An arginine on a helix, beside an asparagine and facing a loop that carries two aspartates, marks this site on a phage tail protein from Bacillaceae. The binder is a nanobody, numbered sequentially rather than by an antibody scheme. All structures here are modelled, so read every effect on binding as a prediction, not a measurement.

Target: MSKLRETILNIKDIKIEKVFVPEWNVEVEVRGLSGAARNRILSKAIDNKGNINFDAMYPDLIVASLFDPELNEPIFKPEVRDAINAKSGKALERISRVAMKLSGLDDGQIDEKVKN

Starting binder: QVQLVESGGGLVQPGGRLRLSCAASGFTGTITAMQWYRQSPGTERELVAAIFSRDGSTDYGDSVKGRFTISRDNAKTTVYLEMNSLKPEDTATYYCSAFHSKQIYWGRGTQVTVSS

Predicted structure:
């Protein structure tokens, strides 16, 4: 077994932030998205007119980003996204803002200009 | 003016290969993500591949995984779709899209036809 392979696979390169959610009286672990999940959630948010629907994006973002650290699994499954939308709007906004920050999705503009 | 221009489409036999290009111009700053979509008459638009500019991470539609590869140039203004092992089911108009400044932009499409 390659020691380098094990080292890379064990490194947490995913940004993580614990968030207390007073409305639910729990602390959740919000994990930044990368790879296929981030690309898929962004692409799925494109509506049938070709525009980005951010309000439809938030439930998908929450389902993908909230993890139970003991089980190492998402807390919610995709089937419950509509039930998530029925929860406190303030709680959903707080979590989504953290998830977007950790995922690099809240930067609609780049701080550096493209060289050349 | 913001512009996405696709090229490289054409007629190819089953099992063949094609490489599509999408050149982006008129954007300020680094584009956040770029995608390829496809659509056949009478069907809904389908995600083919996506690439996130900051880290180069990718996602693929299930029907093309292992056969198609998305990539980009060093300036991150041109994306490519390398299509291998083409099947008649891959026949479609292929569209390039770019997510930038919380907006989505579209090219005009290029036709790919896989003739048995």
């Amino acid at each position: 077994m390659s020691k380098l392979r094990e080292t890379i696979l064990n490194i947490k390169d995913i940004k993580i932030e614990k968030v207390f959610v007073p409305e639910w009286n729990v602390e959740v672990e919000v994990r930044g998205l990368s790879g296929a999940a981030r690309n898929r959630i962004l692409s799925k948010a494109i509506d049938n007119k070709g525009n980005i629907n951010f309000d439809a994006m938030y439930p998908d973002l929450i389902v993908a980003s909230l993890f139970d650290p003991e089980l190492n699994e998402p807390i919610f499954k995709p089937e419950v996204r509509d039930a998530i939308n029925a929860k406190s709007g303030k709680a959903l906004e707080r979590i989504s803002r953290v998830a977007m920050k950790l995922s690099g999705l809240d930067d609609g503009q780049i701080d550096e200009k493209v060289k050349n | 003016q913001v512009q996405l221009v696709e090229s490289g489409g054409g007629l190819v036999q089953p099992g063949g290969r094609l490489r599509l290009s999408c050149a982006a111009s008129g954007f300020t700053g680094t584009i956040t993500a770029m995608q390829w979509y496809r659509q056949s008459p009478g069907t809904e638009r389908e995600l083919v591949a996506a690439i996130f500019s900051r880290d180069g991470s990718t996602d693929y539609g299930d029907s093309v995984k292992g056969r198609f590869t998305i990539s980009r140039d060093n300036a991150k203004t041109t994306v490519y779709l390398e299509m291998n092992s083409l099947k008649p089911e891959d026949t479609a108009t292929y569209y390039c899209s770019a997510f930038h400044s919380k907006q989505i932009y579209w090219g005009r499409g290029t036709q790919v036809t896989v003739s048995s």

Each round makes substitutions in the binder and compares the result with the reference, the best design so far.

Q: Round 1 changes T to A at position 32 (CDR1) and S to W at 57 (CDR2). T32 grazes target D107, while S57 touches target G35 and hydrogen-bonds to R38 and N39. What does this do to the strength of the complex?

A: It is predicted to strengthen it greatly, and both substitutions enter the reference. The pose shifts: A32 meets target L105, W57 covers G35, A36 and N39, and binder T30 gains a backbone hydrogen bond to target D107. Small helix residues probably leave room for a broad ring, though neither substitution is tested alone.

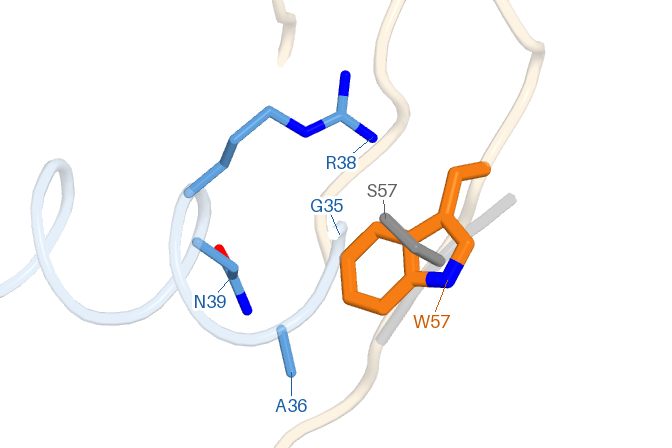
S to W at binder position 57 near target G35, A36, R38 and N39, with the old side chain gray, the new orange and target residues blue. Dashes in these pictures mark polar contacts in a single prediction; the discussion ignores those that don't recur across predictions.

Q: Round 2 changes T to R at position 30 (CDR1), W to N at 57 and K to M at 102 (CDR3). T30 and W57 make the contacts just described. K102 rests on target F54 and M100, hydrogen-bonds to Y58 and forms a salt bridge with E93. How does this variant bind?

A: Far more weakly than the reference, by prediction. R30 gains a salt bridge to target D106, but N57 hardly reaches the helix, and M102 keeps only the nonpolar contacts. Those losses plausibly outweigh the gain.

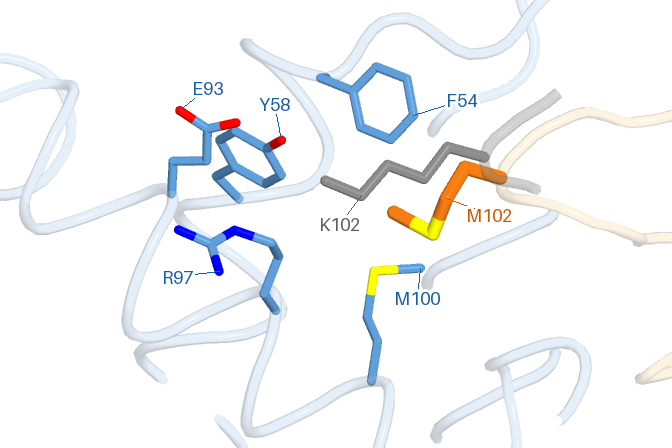
K to M at binder position 102 near target F54, Y58, E93 and M100.

Q: Round 3 changes F to Y at position 52 (CDR2), where the ring sits against target R38, N39 and L105. Does this render the binder less effective?

A: Yes, it is predicted to be less effective. Y52 keeps those neighbors and adds a hydrogen bond to N39, but binder T30 loses its backbone bond to target D107. In this setting, fitting the hydroxyl may disturb a contact elsewhere.

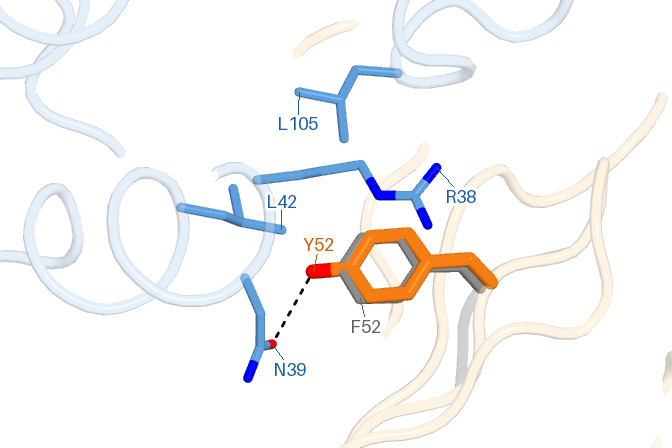
F to Y at binder position 52 near target R38, N39 and L105.

Q: Round 4 changes A to D at position 33 (CDR1), F to L at 52 and D to G at 59 (CDR2). A33 brushes target L42, F52 contacts R38, N39 and L105, and D59 hydrogen-bonds to N39. What is the consequence for binding?

A: Predicted binding becomes much weaker, and no reliable pose emerges. A charge beside leucine, a lost ring and a lost hydrogen bond could each contribute.

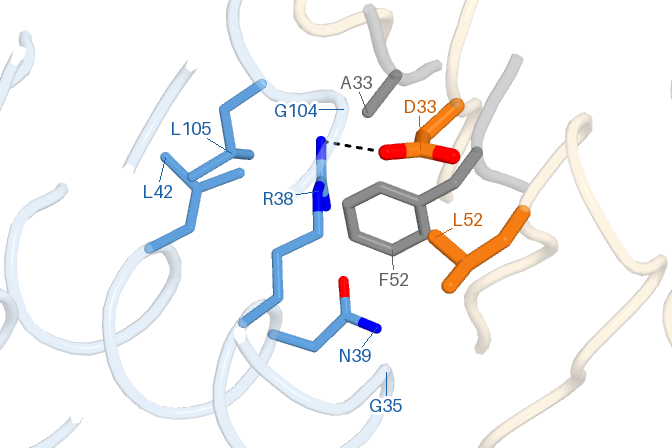
F to L at binder position 52 and A to D at 33, near target R38, N39, L42 and L105.

Q: Round 5 changes D to E at position 55 (CDR2), where the aspartate forms a salt bridge with target R38. True or false: this would favor binding.

A: False; it is predicted to disfavor binding strongly. E55 keeps the bridge, although binder T30 again loses its bond to target D107. The longer side chain may displace the binder, but the contacts do not explain so large a drop.

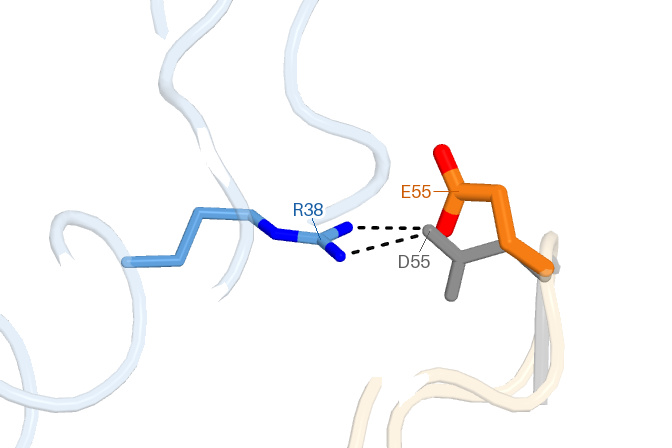
D to E at binder position 55 beside target R38.

Q: Round 6 changes W to A at position 57, whose ring covers target G35, A36 and N39. What does this do to the strength of the complex?

A: It weakens it in the model. A57 only skims target R38, and binder T30 and H100 lose their contacts with target D107. This single substitution suggests that the ring's broad surface helps seat the binder.

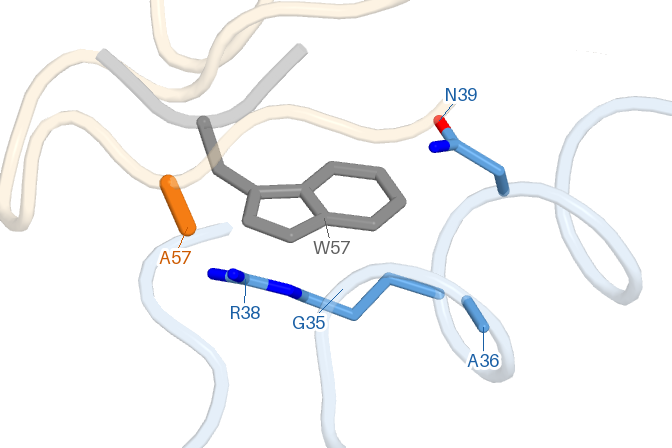
W to A at binder position 57 near target G35, A36, R38 and N39.

Q: Round 7 changes T to R at position 30 alone. T30 shares a backbone hydrogen bond with target D107. Describe how the variant binds.

A: It is predicted to bind more tightly and becomes the reference. R30 keeps that bond, lies against D107, forms a salt bridge with target D106 and hydrogen-bonds to the G104 backbone. Binder R54 gives up its own bridge to D106. A long, positive side chain seems to suit this acidic loop, so the loss in round 2 probably came from the other substitutions.

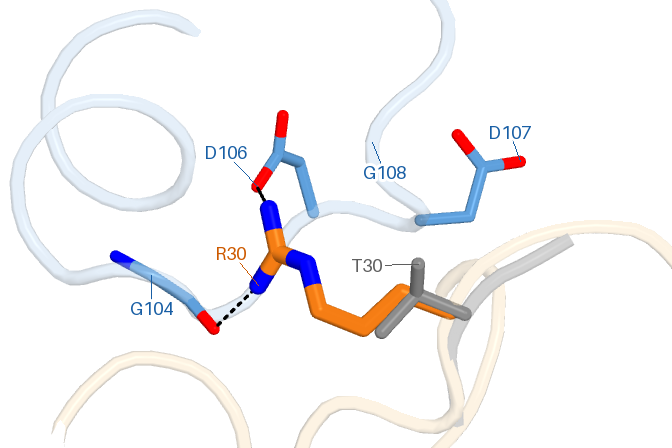
T to R at binder position 30 near target G104, D106 and D107.

Q: Round 8 changes D to Q at position 55, the salt-bridge partner of target R38. Does this render the binder less effective?

A: Yes, far less effective by prediction, and the model cannot place it with confidence. Neutral glutamine cannot form the bridge. Since glutamate also fared badly, both charge and short reach probably matter.

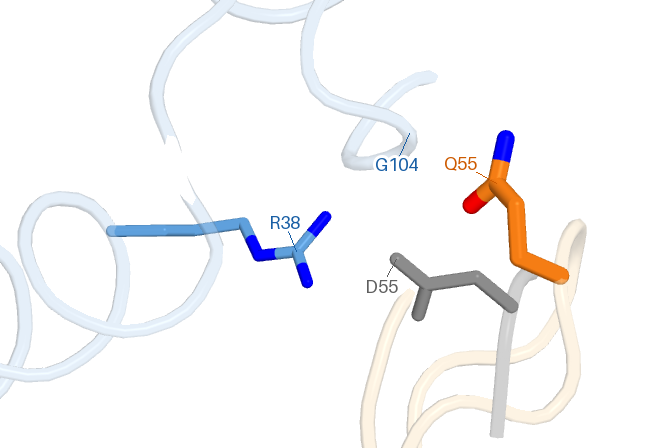
D to Q at binder position 55 near target R38 and G104.

Q: Round 9 changes R to Y at position 30, A to V at 32 and F to L at 99 (CDR3). R30 engages target G104, D106 and D107, A32 touches L105, and F99 nestles among L42, I52, M100 and L105. What is the consequence for binding?

A: Computed binding becomes much weaker, with no dependable pose. Lost charge, crowding at 32 and poorer filling of the hydrophobic patch are all possible causes.

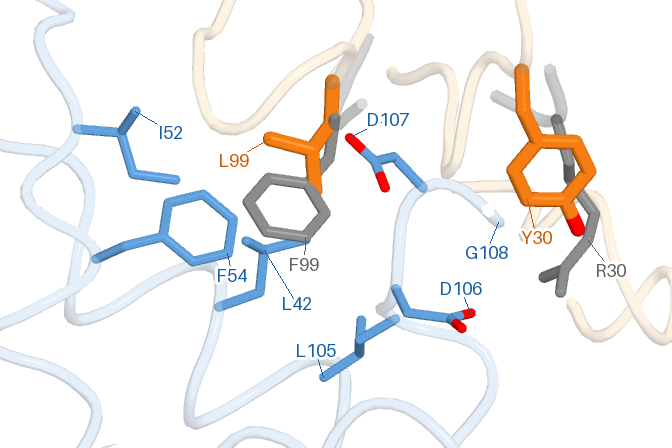
R to Y at binder position 30 and F to L at 99, near target L42, I52, L105, D106 and D107.

Q: Round 10 changes F to L at position 52 and R to I at 54 (CDR2). F52 contacts target R38, N39 and L105. R54 touches target G104, hydrogen-bonds to the backbone of K101 and L102, and lies near the like-charged K15. True or false: this would favor binding.

A: False; the prediction is much worse, and the pose is uncertain. Isoleucine removes the like charge but cannot make those hydrogen bonds, and leucine lacks the ring. Either could be responsible.

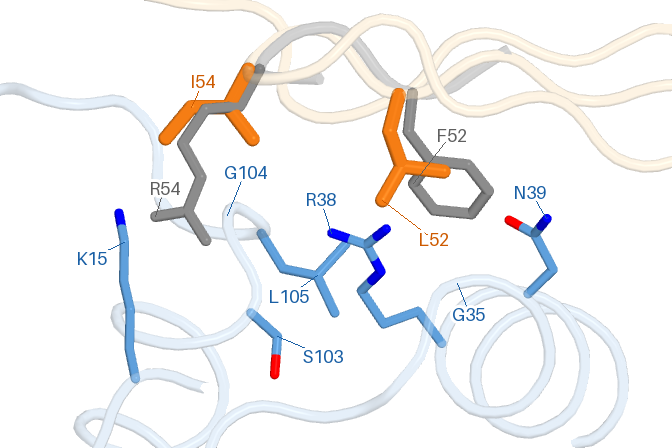
R to I at binder position 54 and F to L at 52, near target K15, R38, N39, G104 and L105.

Q: Round 11 changes R to P at position 30, which grips the target's acidic loop, and F to L at 52, which meets target R38, N39 and L105. What does this do to the strength of the complex?

A: It is expected to weaken it greatly, and no trustworthy pose results. Proline has neither a charge nor a backbone NH, which may loosen the hold on the loop, but L52 is also a suspect.

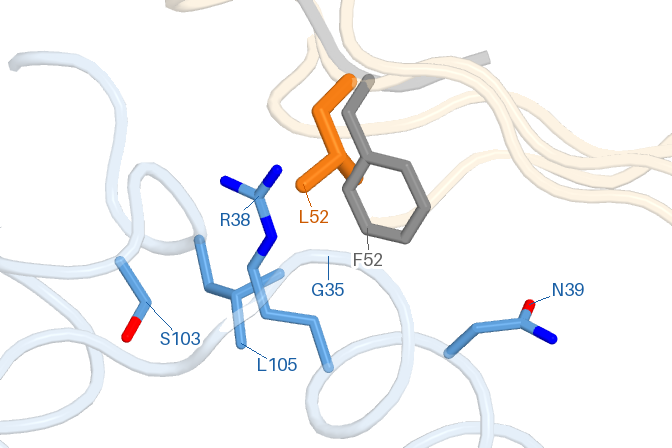
F to L at binder position 52 near target R38, N39 and L105.

Q: Round 12 changes A to L at position 32, which touches target L105, and D to E at 55, which pairs with target R38. How does this variant bind?

A: Far more weakly than the reference, by prediction, without a convincing pose. E55 was already costly alone, so crowding by L32 remains only a possibility.

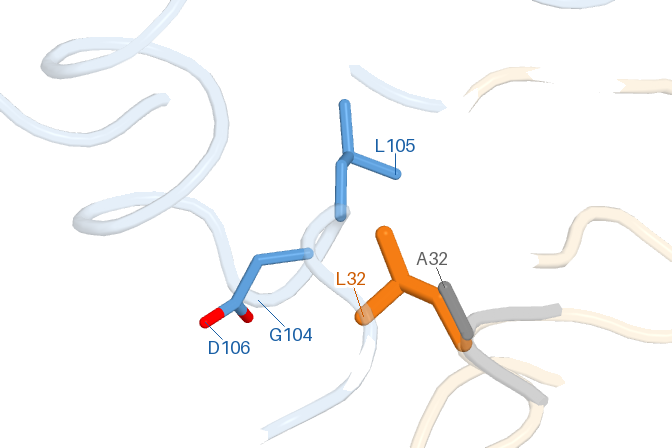
A to L at binder position 32, laid onto the earlier design's pose near target G104, L105 and D106.

Q: Round 13 changes F to Y at position 52, R to K at 54 and D to H at 59. F52 contacts target R38, N39 and L105, R54 reaches the target backbone at K101, L102 and G104, and D59 hydrogen-bonds to N39. Does this render the binder less effective?

A: No, it is predicted to be more effective, and all three substitutions enter the reference. Y52 adds a hydrogen bond to target N39, and H59 rests against that same residue. K54 stays by target G104 and K15 but drops the backbone bonds. Y52 hurt in round 3, so its effect may depend on its neighbors; the contacts do not clearly explain the gain.

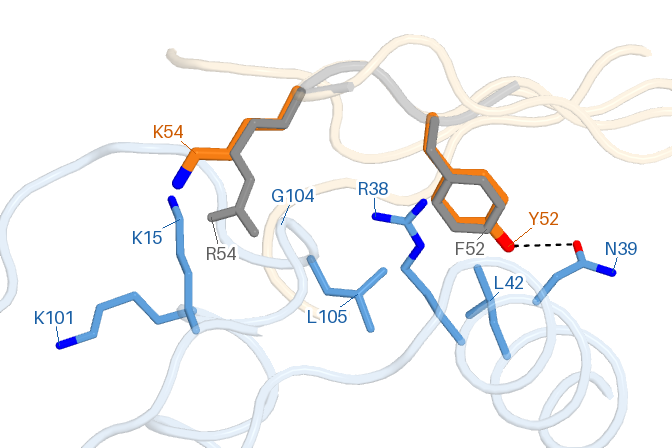
F to Y at binder position 52 and R to K at 54, near target K15, R38, N39, G104 and L105.

Q: Round 14 changes Y to L at position 52. Y52 lies against target R38, N39 and L105 and hydrogen-bonds to N39. What is the consequence for binding?

A: Predicted binding becomes much weaker, and the pose is unresolved. Every variant with leucine here has fared badly, now including this single substitution, so the position probably needs a flat aromatic ring.

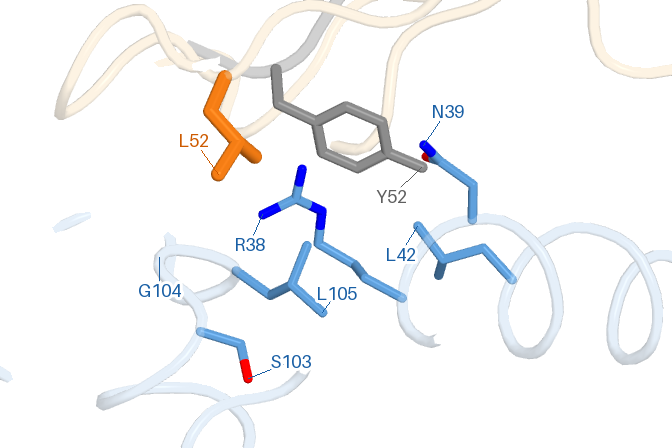
Y to L at binder position 52 near target R38, N39 and L105.

Q: Round 15 changes S to R at position 101 (CDR3), where serine hydrogen-bonds to target D107. True or false: this would favor binding.

A: False; it is predicted to disfavor binding strongly, leaving no credible pose. Despite its complementary charge, arginine may be too bulky here, or may compete with binder R30.

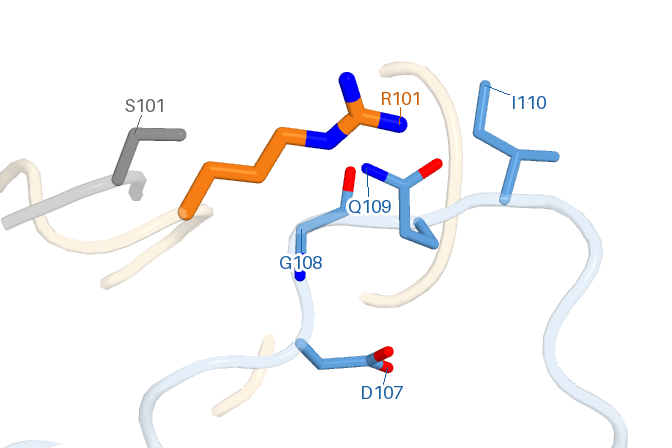
S to R at binder position 101 near target D107, G108 and Q109.

Q: Round 16 changes A to L at position 32, W to G at 57 and K to M at 102. A32 touches target L105, and W57 covers G35, A36 and N39. K102 rests on target F54 and M100 and pairs with E93, near the like-charged R97. What does this do to the strength of the complex?

A: It weakens it greatly in the model, and the binder's placement is unclear. Losing W57 probably contributes, as in round 6; the other substitutions are never isolated.

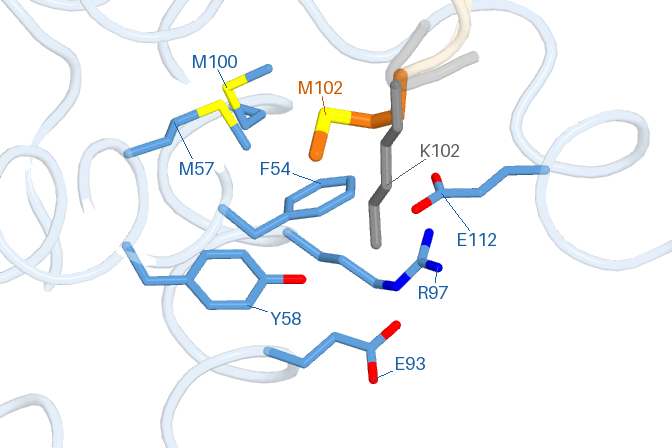
K to M at binder position 102 near target F54, E93, R97 and M100.

The best design comes from round 13 and carries R30, A32, Y52, K54, W57 and H59. Its interface is modelled with confidence, and it is predicted to bind far better than the starting binder.

Final binder: QVQLVESGGGLVQPGGRLRLSCAASGFTGRIAAMQWYRQSPGTERELVAAIYSKDGWTHYGDSVKGRFTISRDNAKTTVYLEMNSLKPEDTATYYCSAFHSKQIYWGRGTQVTVSS

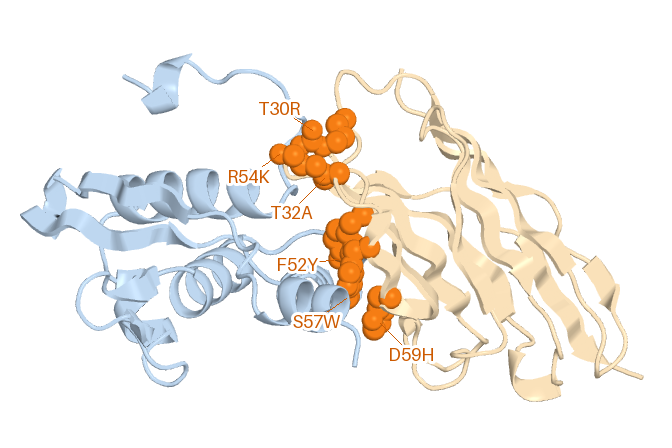
The final complex, with the target pale blue, the binder pale orange and side chains that differ from the start as orange spheres.

Along the target helix, the predictions favor tryptophan at binder position 57 over G35 and A36, an aromatic ring at 52 against R38, N39 and L105, and aspartate at 55 paired with R38. At the target's acidic loop, they favor arginine at binder position 30 and serine over arginine at 101.

With less certainty, they favor keeping binder A32 small, F99 in the hydrophobic patch and K102 paired with target E93. Binder Y52, K54 and H59 are supported only as a set. The predictions argue against leucine at 52, a small residue at 57, a longer or neutral one at 55, and arginine added merely because an acid is nearby.